The target is an ABM domain-containing protein from Bacillales.

Target sequence: MSQFSLFGKFTVEEENRDLLADILLEAAESMKEQEACEVYIVSVSESEADAVYVYETWRDEEAHQASLSLEVTQKLISRAKPIITGMERIQSLKTLGGKGV

Starting minibinder sequence: SELKAKEVALENVKTFYGLPDLKLSDLDFIVIPEKNGVYDLGAKHKGEYYKLVYDEKNDRLSFVIDPEGSKKAFDAAEERYLIIQAQ

Structure prediction before any mutation:
């Protein structure tokens, strides 16, 4: 069965990028307790001082949608929202498989 | 569709602003259809301003979050909308 993946980014003022990354890494650690979440990876690019990227893989799109109501997700949003300037869903993907999934 | 774009905007506003009871009818929308199934969206609710761009064909989204940026982006979209309507 194929899985549902999302590639997105959050934008911030440059001085807040490391703080946002830390918040998202705490969220990633919490995802170890979410059976429906297979992958939750936080990344930065040296060419973009104002962005943090997240790559997520969920059992299906419904599982991802349901995750938005989770306490861990709501806490993430409440901590991140004061410092983010924007959010992008760059691409949703049907994940066919691969190493690490 | 314009309706799908509004629904996507509503769900994202509900999620990022913690407004789970918000309904489509609570938002005053500005929708500008662009090429290739892209929608430029502004929404207003009780003095708050929201600005999104939704690419329905590719399921891509951008959402301005910071309050000053959101109002500035909404105002720019509203100006564009009024110009288009006057034509």
């Amino acid at each position: 069965m194929s899985q549902f993946s999302l590639f997105g980014k959050f934008t911030v003022e440059e001085e807040n990028r490391d703080l946002l990354a830390d918040i998202l890494l705490e969220a990633a650690e919490s995802m170890k307790e979410q059976e429906a979440c297979e992958v939750y990876i936080v990344s930065v690019s040296e060419s973009e001082a104002d962005a943090v990227y997240v790559y997520e893989t969920w059992r299906d799109e419904e599982a991802h949608q349901a995750s938005l109501s989770l306490e861990v997700t709501q806490k993430l949003i409440s901590r991140a929202k004061p410092i983010i300037t924007g959010m992008e869903r760059i691409q949703s993907l049907k994940t066919l498989g691969g190493k690490g999934v | 569709s314009e309706l799908k774009a509004k629904e996507v905007a509503l769900e994202n506003v509900k999620t990022f602003y913690g407004l789970p009871d918000l309904k489509l009818s609570d938002l005053d929308f500005i929708v500008i259809p662009e090429k290739n199934g892209v929608y430029d969206l502004g929404a207003k609710h009780k003095g708050e301003y929201y600005k999104l761009v939704y690419d329905e064909k590719n399921d891509r989204l951008s959402f301005v979050i910071d309050p000053e940026g959101s109002k500035k982006a909404f105002d720019a979209a509203e100006e564009r909308y009024l110009i288009i309507q006057a034509q």

All structures and effects on binding described here come from computation, and are at best reasonable estimates rather than measurements.

The first round tests F16Y in the binder's first helix, where the phenylalanine rests against target F10 and M87. Evaluating F16Y suggests much poorer binding than that of the starting design. The variant cannot be placed on the target with confidence. Tyrosine adds only a hydroxyl, which probably finds no good partner in this nonpolar patch.

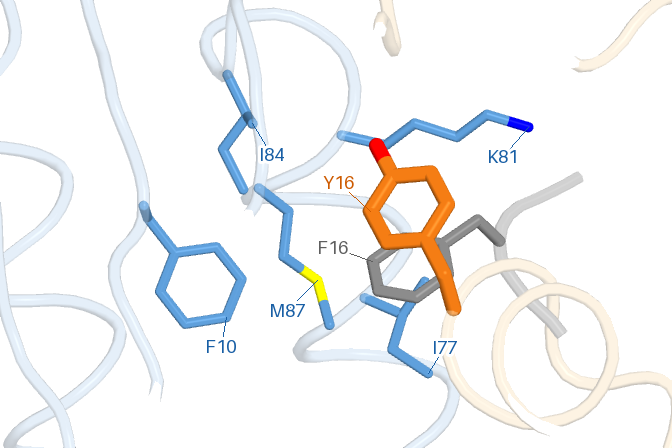
F16Y is shown with target F10, I77, K81, I84 and M87, with the old side chain in gray, the new one in orange and the target's residues in blue. Only one of the repeated predictions is pictured each time, with dashes for its possible hydrogen bonds; the description keeps to bonds found in a majority of the models.

Y17W alters the next residue of that helix, a tyrosine lying against target K81. The change seems to hurt predicted binding badly, and no reliable bound structure emerges. Aromatic rings can sit well along the hydrocarbon stem of a lysine, but the larger indole may not fit here.

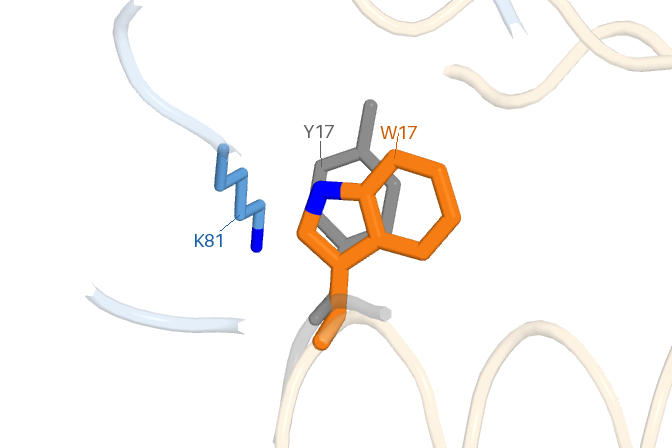
Y17W is shown with target K81.

R60L falls in the binder's fourth strand. The arginine leans on target I90 and forms hydrogen bonds with both the I90 backbone and Q91. The prediction for R60L is that binding is sharply down, with the arrangement of the complex left uncertain. Leucine could offer nonpolar contact, but its side chain cannot form hydrogen bonds, and their loss is the likely cost.

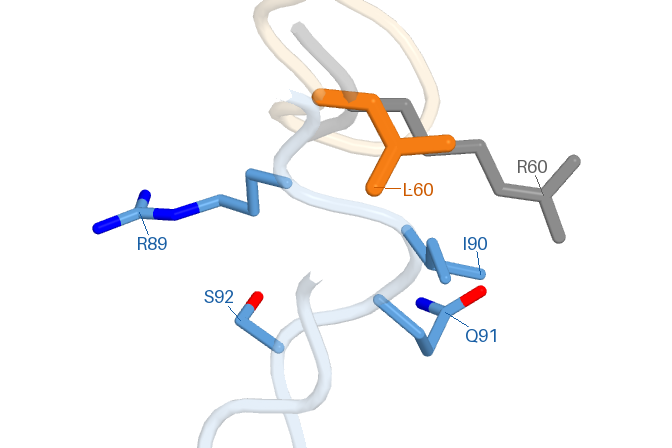
R60L, superimposed on the earlier design's pose, is shown with target R89, I90, Q91 and S92.

L61H changes a leucine on the same strand whose link to the target is a hydrogen bond between its backbone and that of R89. The variant is predicted to bind far less strongly than the current lead, still the starting design. Histidine keeps that bond and comes against R89, while binder S62 meets target E88 and binder I65 loses its side-on contact with target T85. These shifts do not readily explain so large a drop, although leucine's nonpolar side chain may help to hold the strand in place.

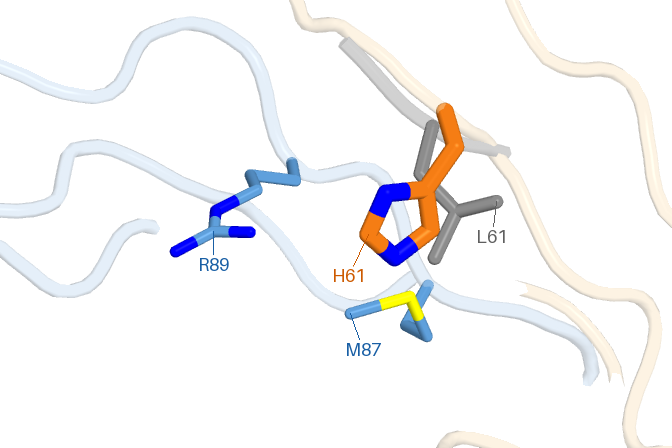
L61H is shown with target M87 and R89.

D66S lies in the loop after this strand, where the aspartate rests on target T85 and bonds to it backbone to backbone. In short, D66S likely binds much worse. Its position on the target is no longer well defined. Serine could form the same backbone bond, so the aspartate side chain presumably matters, perhaps by shaping the loop.

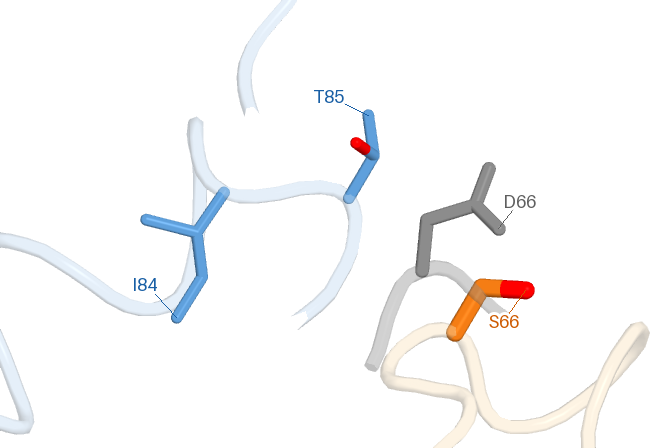
D66S is shown with target I84 and T85.

D66Q puts a longer, neutral side chain in place of the same aspartate beside target T85. Carrying D66Q, the binder is probably far weaker than the current lead, and again there is no dependable model of the complex. Since both a smaller and a larger polar residue fail, the loop may need aspartate's particular shape or charge.

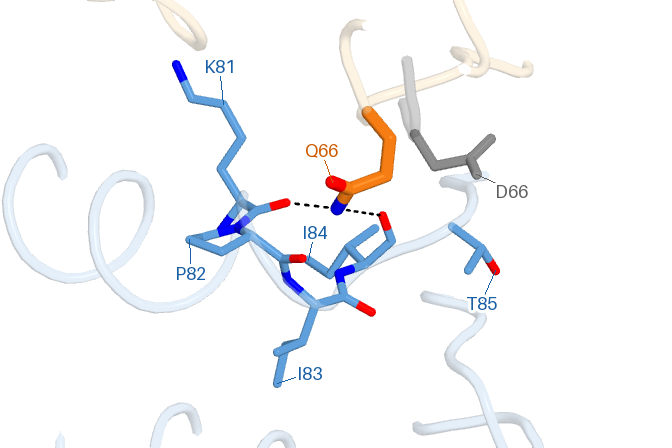
D66Q is shown with target K81, P82, I83, I84 and T85.

L61K returns to the leucine whose backbone pairs with target R89. The calculation for L61K suggests poorer binding. The backbone bond survives, and the lysine lies along R89, bringing like charges together. Binder S62 gains contact with target E88, and binder I65 trades its packing against T85 for M87. Repulsion may contribute, but histidine fares worse still, so the loss of leucine is the more plausible common cause.

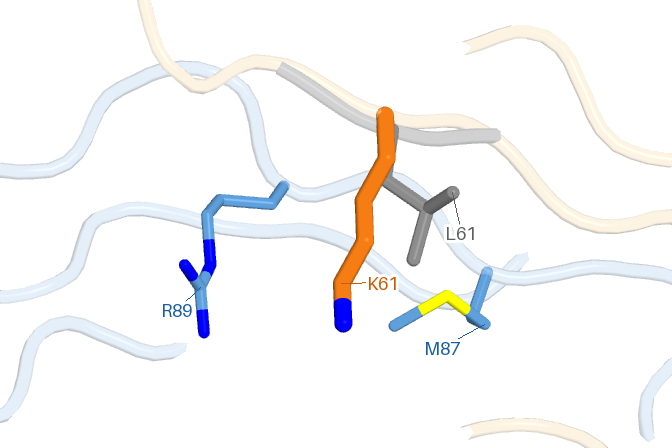
L61K is shown with target M87 and R89.

I65L moves the branch point of a loop side chain. The isoleucine contacts target I84, T85 and G86, and its backbone forms a hydrogen bond with that of T85. In the prediction this change helps, and the variant becomes the current lead. Leucine retains the bond and the contacts with I84 and G86, but no longer presses against T85. Branching farther from the backbone may let an equally nonpolar residue settle more comfortably.

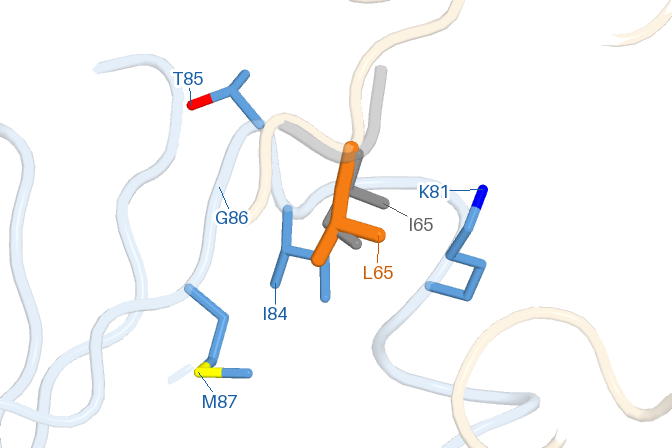
I65L is shown with target K81, I84, T85, G86 and M87.

E11Q, made on the I65L design, neutralizes a first-helix glutamate that only grazes target Q65. Here the computed verdict is that binding is up, and the current lead now carries both mutations. Glutamine is just as marginal a partner for Q65, but binder L65 gains contact with target K81. The benefit may be indirect, through a small adjustment in how the binder sits; the contacts at position 11 do not explain it.

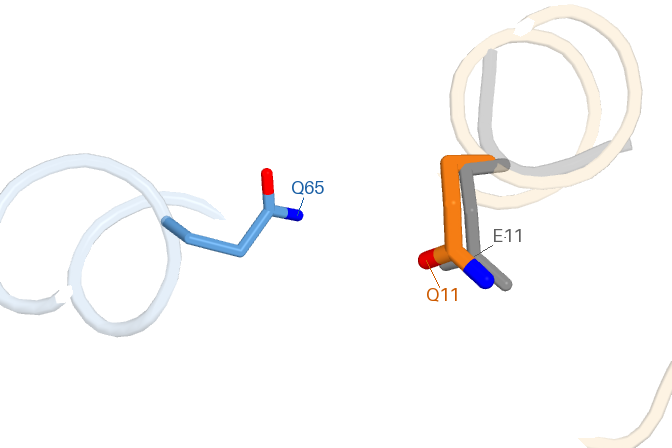
E11Q is shown with target Q65.

D66A trims the loop aspartate next to target T85 down to a methyl group. This variant is expected to bind far less strongly than the current lead, and its bound position is unresolved. Alanine thus joins serine and glutamine. All lack the carboxylate, which may stabilize the loop, although no salt bridge to the target is seen for it.

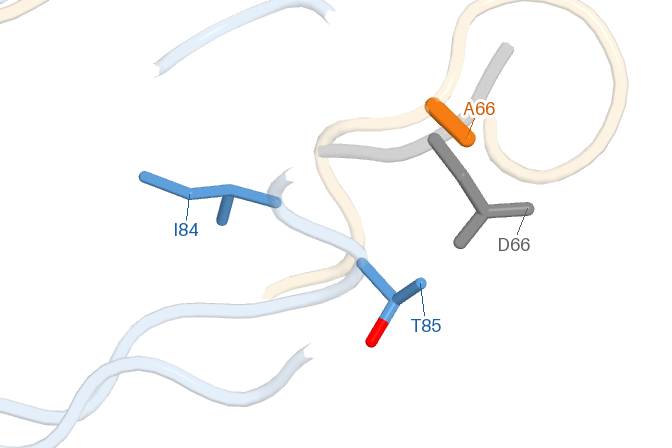
D66A is shown with target I84 and T85.

N12F introduces an aromatic ring into the first helix, where the asparagine just brushes target M87. The likely result, briefly, is much worse binding, and no convincing complex is obtained. Phenylalanine often suits a methionine, but binder F16 and F63 already contact this one, and another ring may crowd them.

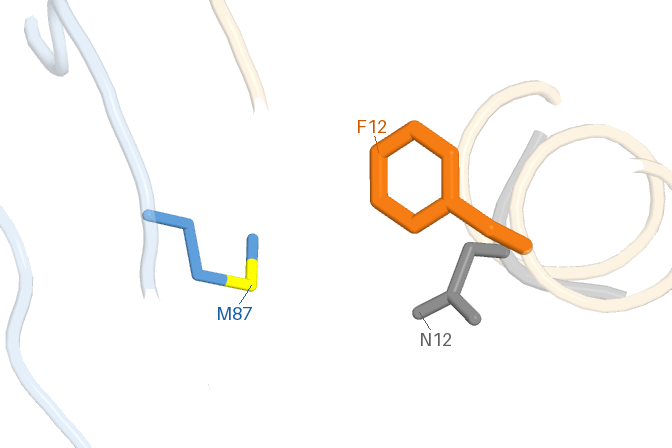
N12F is shown with target M87.

F63W enlarges a fourth-strand residue that both lies against target M87 and pairs with its backbone. With F63W, the binder is probably much weaker than the current lead. Tryptophan preserves both interactions, and binder R60 picks up packing against target I90. However, binder F16 leaves target F10 and M87 for I77 and K81, while binder L65 loses K81. The bulkier ring appears to displace its neighbors from a better arrangement.

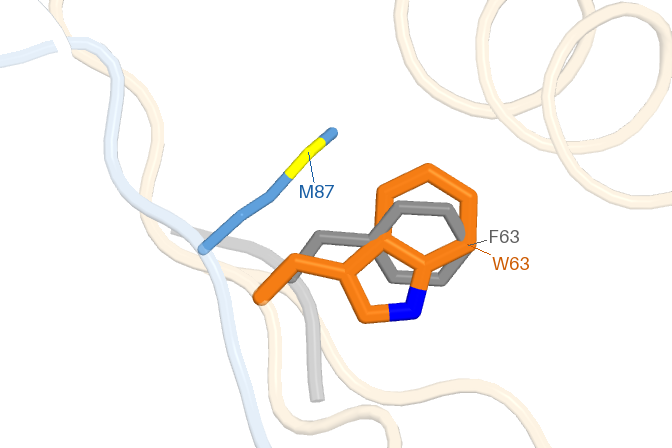
F63W is shown with target M87.

L65E places a charge in the loop, where the leucine touches target K81, I84 and G86 and bonds to the T85 backbone. Modeling L65E suggests far poorer binding, with no trustworthy placement on the target. A glutamate might in principle pair with K81, but the site accommodates isoleucine and leucine and probably needs nonpolar contact more than an opposite charge.

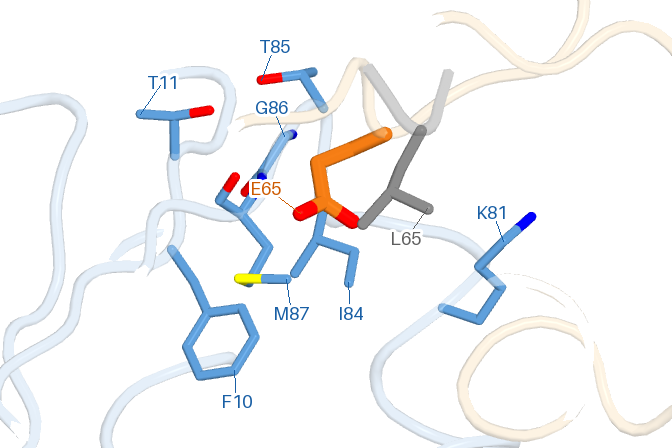
L65E, overlaid on the earlier design's pose, is shown with target F10, K81, I84, T85, G86 and M87.

Y17F removes the hydroxyl from the tyrosine beside target K81. The change seems to hurt modeled binding, though less than tryptophan did. The ring stays against K81, but binder L65 exchanges K81 for M87. No hydrogen bond to the target is seen for the tyrosine, so its advantage over both alternatives may lie in how precisely it positions the helix and nearby loop.

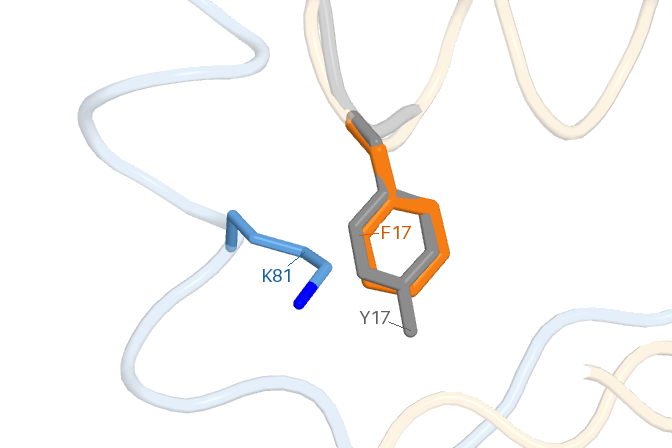
Y17F is shown with target K81.

L61E sets an acidic residue at the strand position whose backbone bonds to target R89. The call for L61E is that predicted binding is steeply down, and the complex becomes uncertain. The possible attraction to R89 evidently does not compensate. With histidine, lysine and glutamate all losing ground, this position appears to need nonpolar character more than either charge.

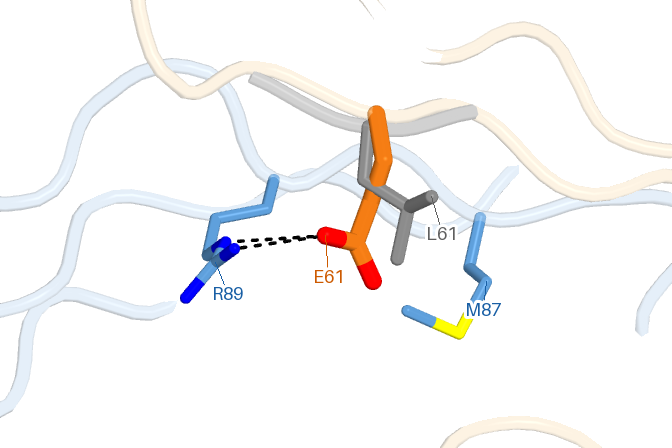
L61E is shown with target M87 and R89.

F63Y adds a hydroxyl to the ring that contacts target M87, at a position also paired with the M87 backbone. The variant is computed to bind far less strongly than the current lead and yields no credible bound structure. Together with F63W, this suggests a snug site with little tolerance for extra bulk or polarity.

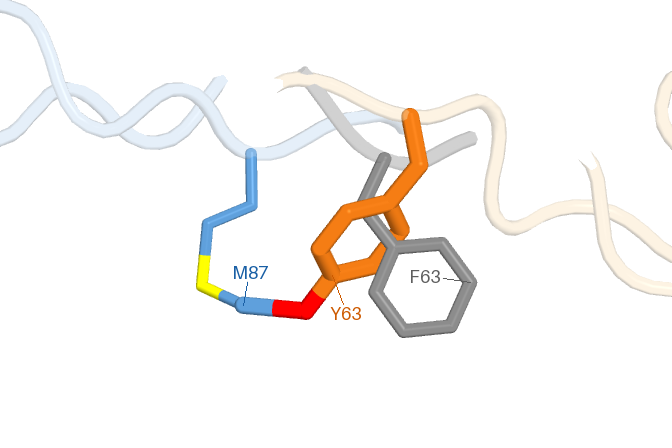
F63Y is shown with target M87.

The best design overall carries I65L and E11Q. It is predicted to bind far better than the starting design, and its interface is modeled with confidence.

Final minibinder sequence: SELKAKEVALQNVKTFYGLPDLKLSDLDFIVIPEKNGVYDLGAKHKGEYYKLVYDEKNDRLSFVLDPEGSKKAFDAAEERYLIIQAQ

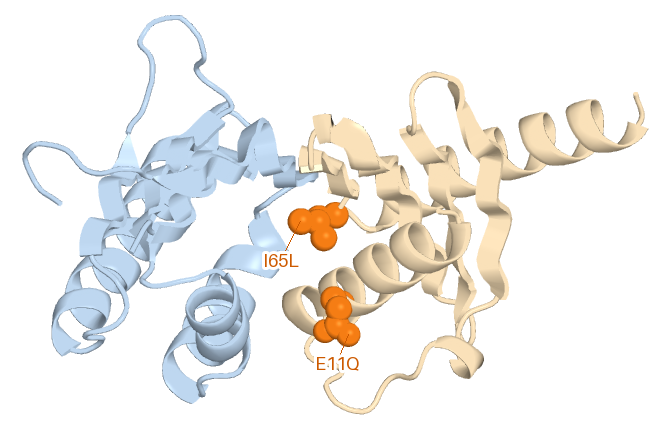
The whole final complex is shown with the target in pale blue, the binder in pale orange and the side chains at the E11Q and I65L mutations as orange spheres.

The predictions favor a binder that pairs along the target's strand, with backbone hydrogen bonds from binder L61 to R89, F63 to M87, and L65 and D66 to T85. At one end, polar groups secure this pairing. Binder R60 bonds to target I90 and Q91, the N58 backbone bonds to Q91, and D59 forms a salt bridge with R89 and a hydrogen bond with S92, despite lying near the target's acidic E61. Of these end residues only R60 is tested, and arginine is strongly preferred to leucine.

Elsewhere the predictions favor closely fitted side chains: phenylalanine at binder position 16 against target F10 and M87, phenylalanine at 63 against M87, tyrosine at 17 against K81, and leucine at 65 against K81, I84 and G86. Binder T15 adds an untested contact with target L68. Leucine at 61 and aspartate at 66 are best retained even though their hydrogen bonds to the target use the backbone, and glutamine is preferred to glutamate at 11. The predictions disfavor hydroxyls on the rings at 16 and 63, tryptophan at 17 or 63, phenylalanine at 12 or 17, and polar or charged replacements for the leucines at 61 and 65, even where an opposite charge on the target lies close by.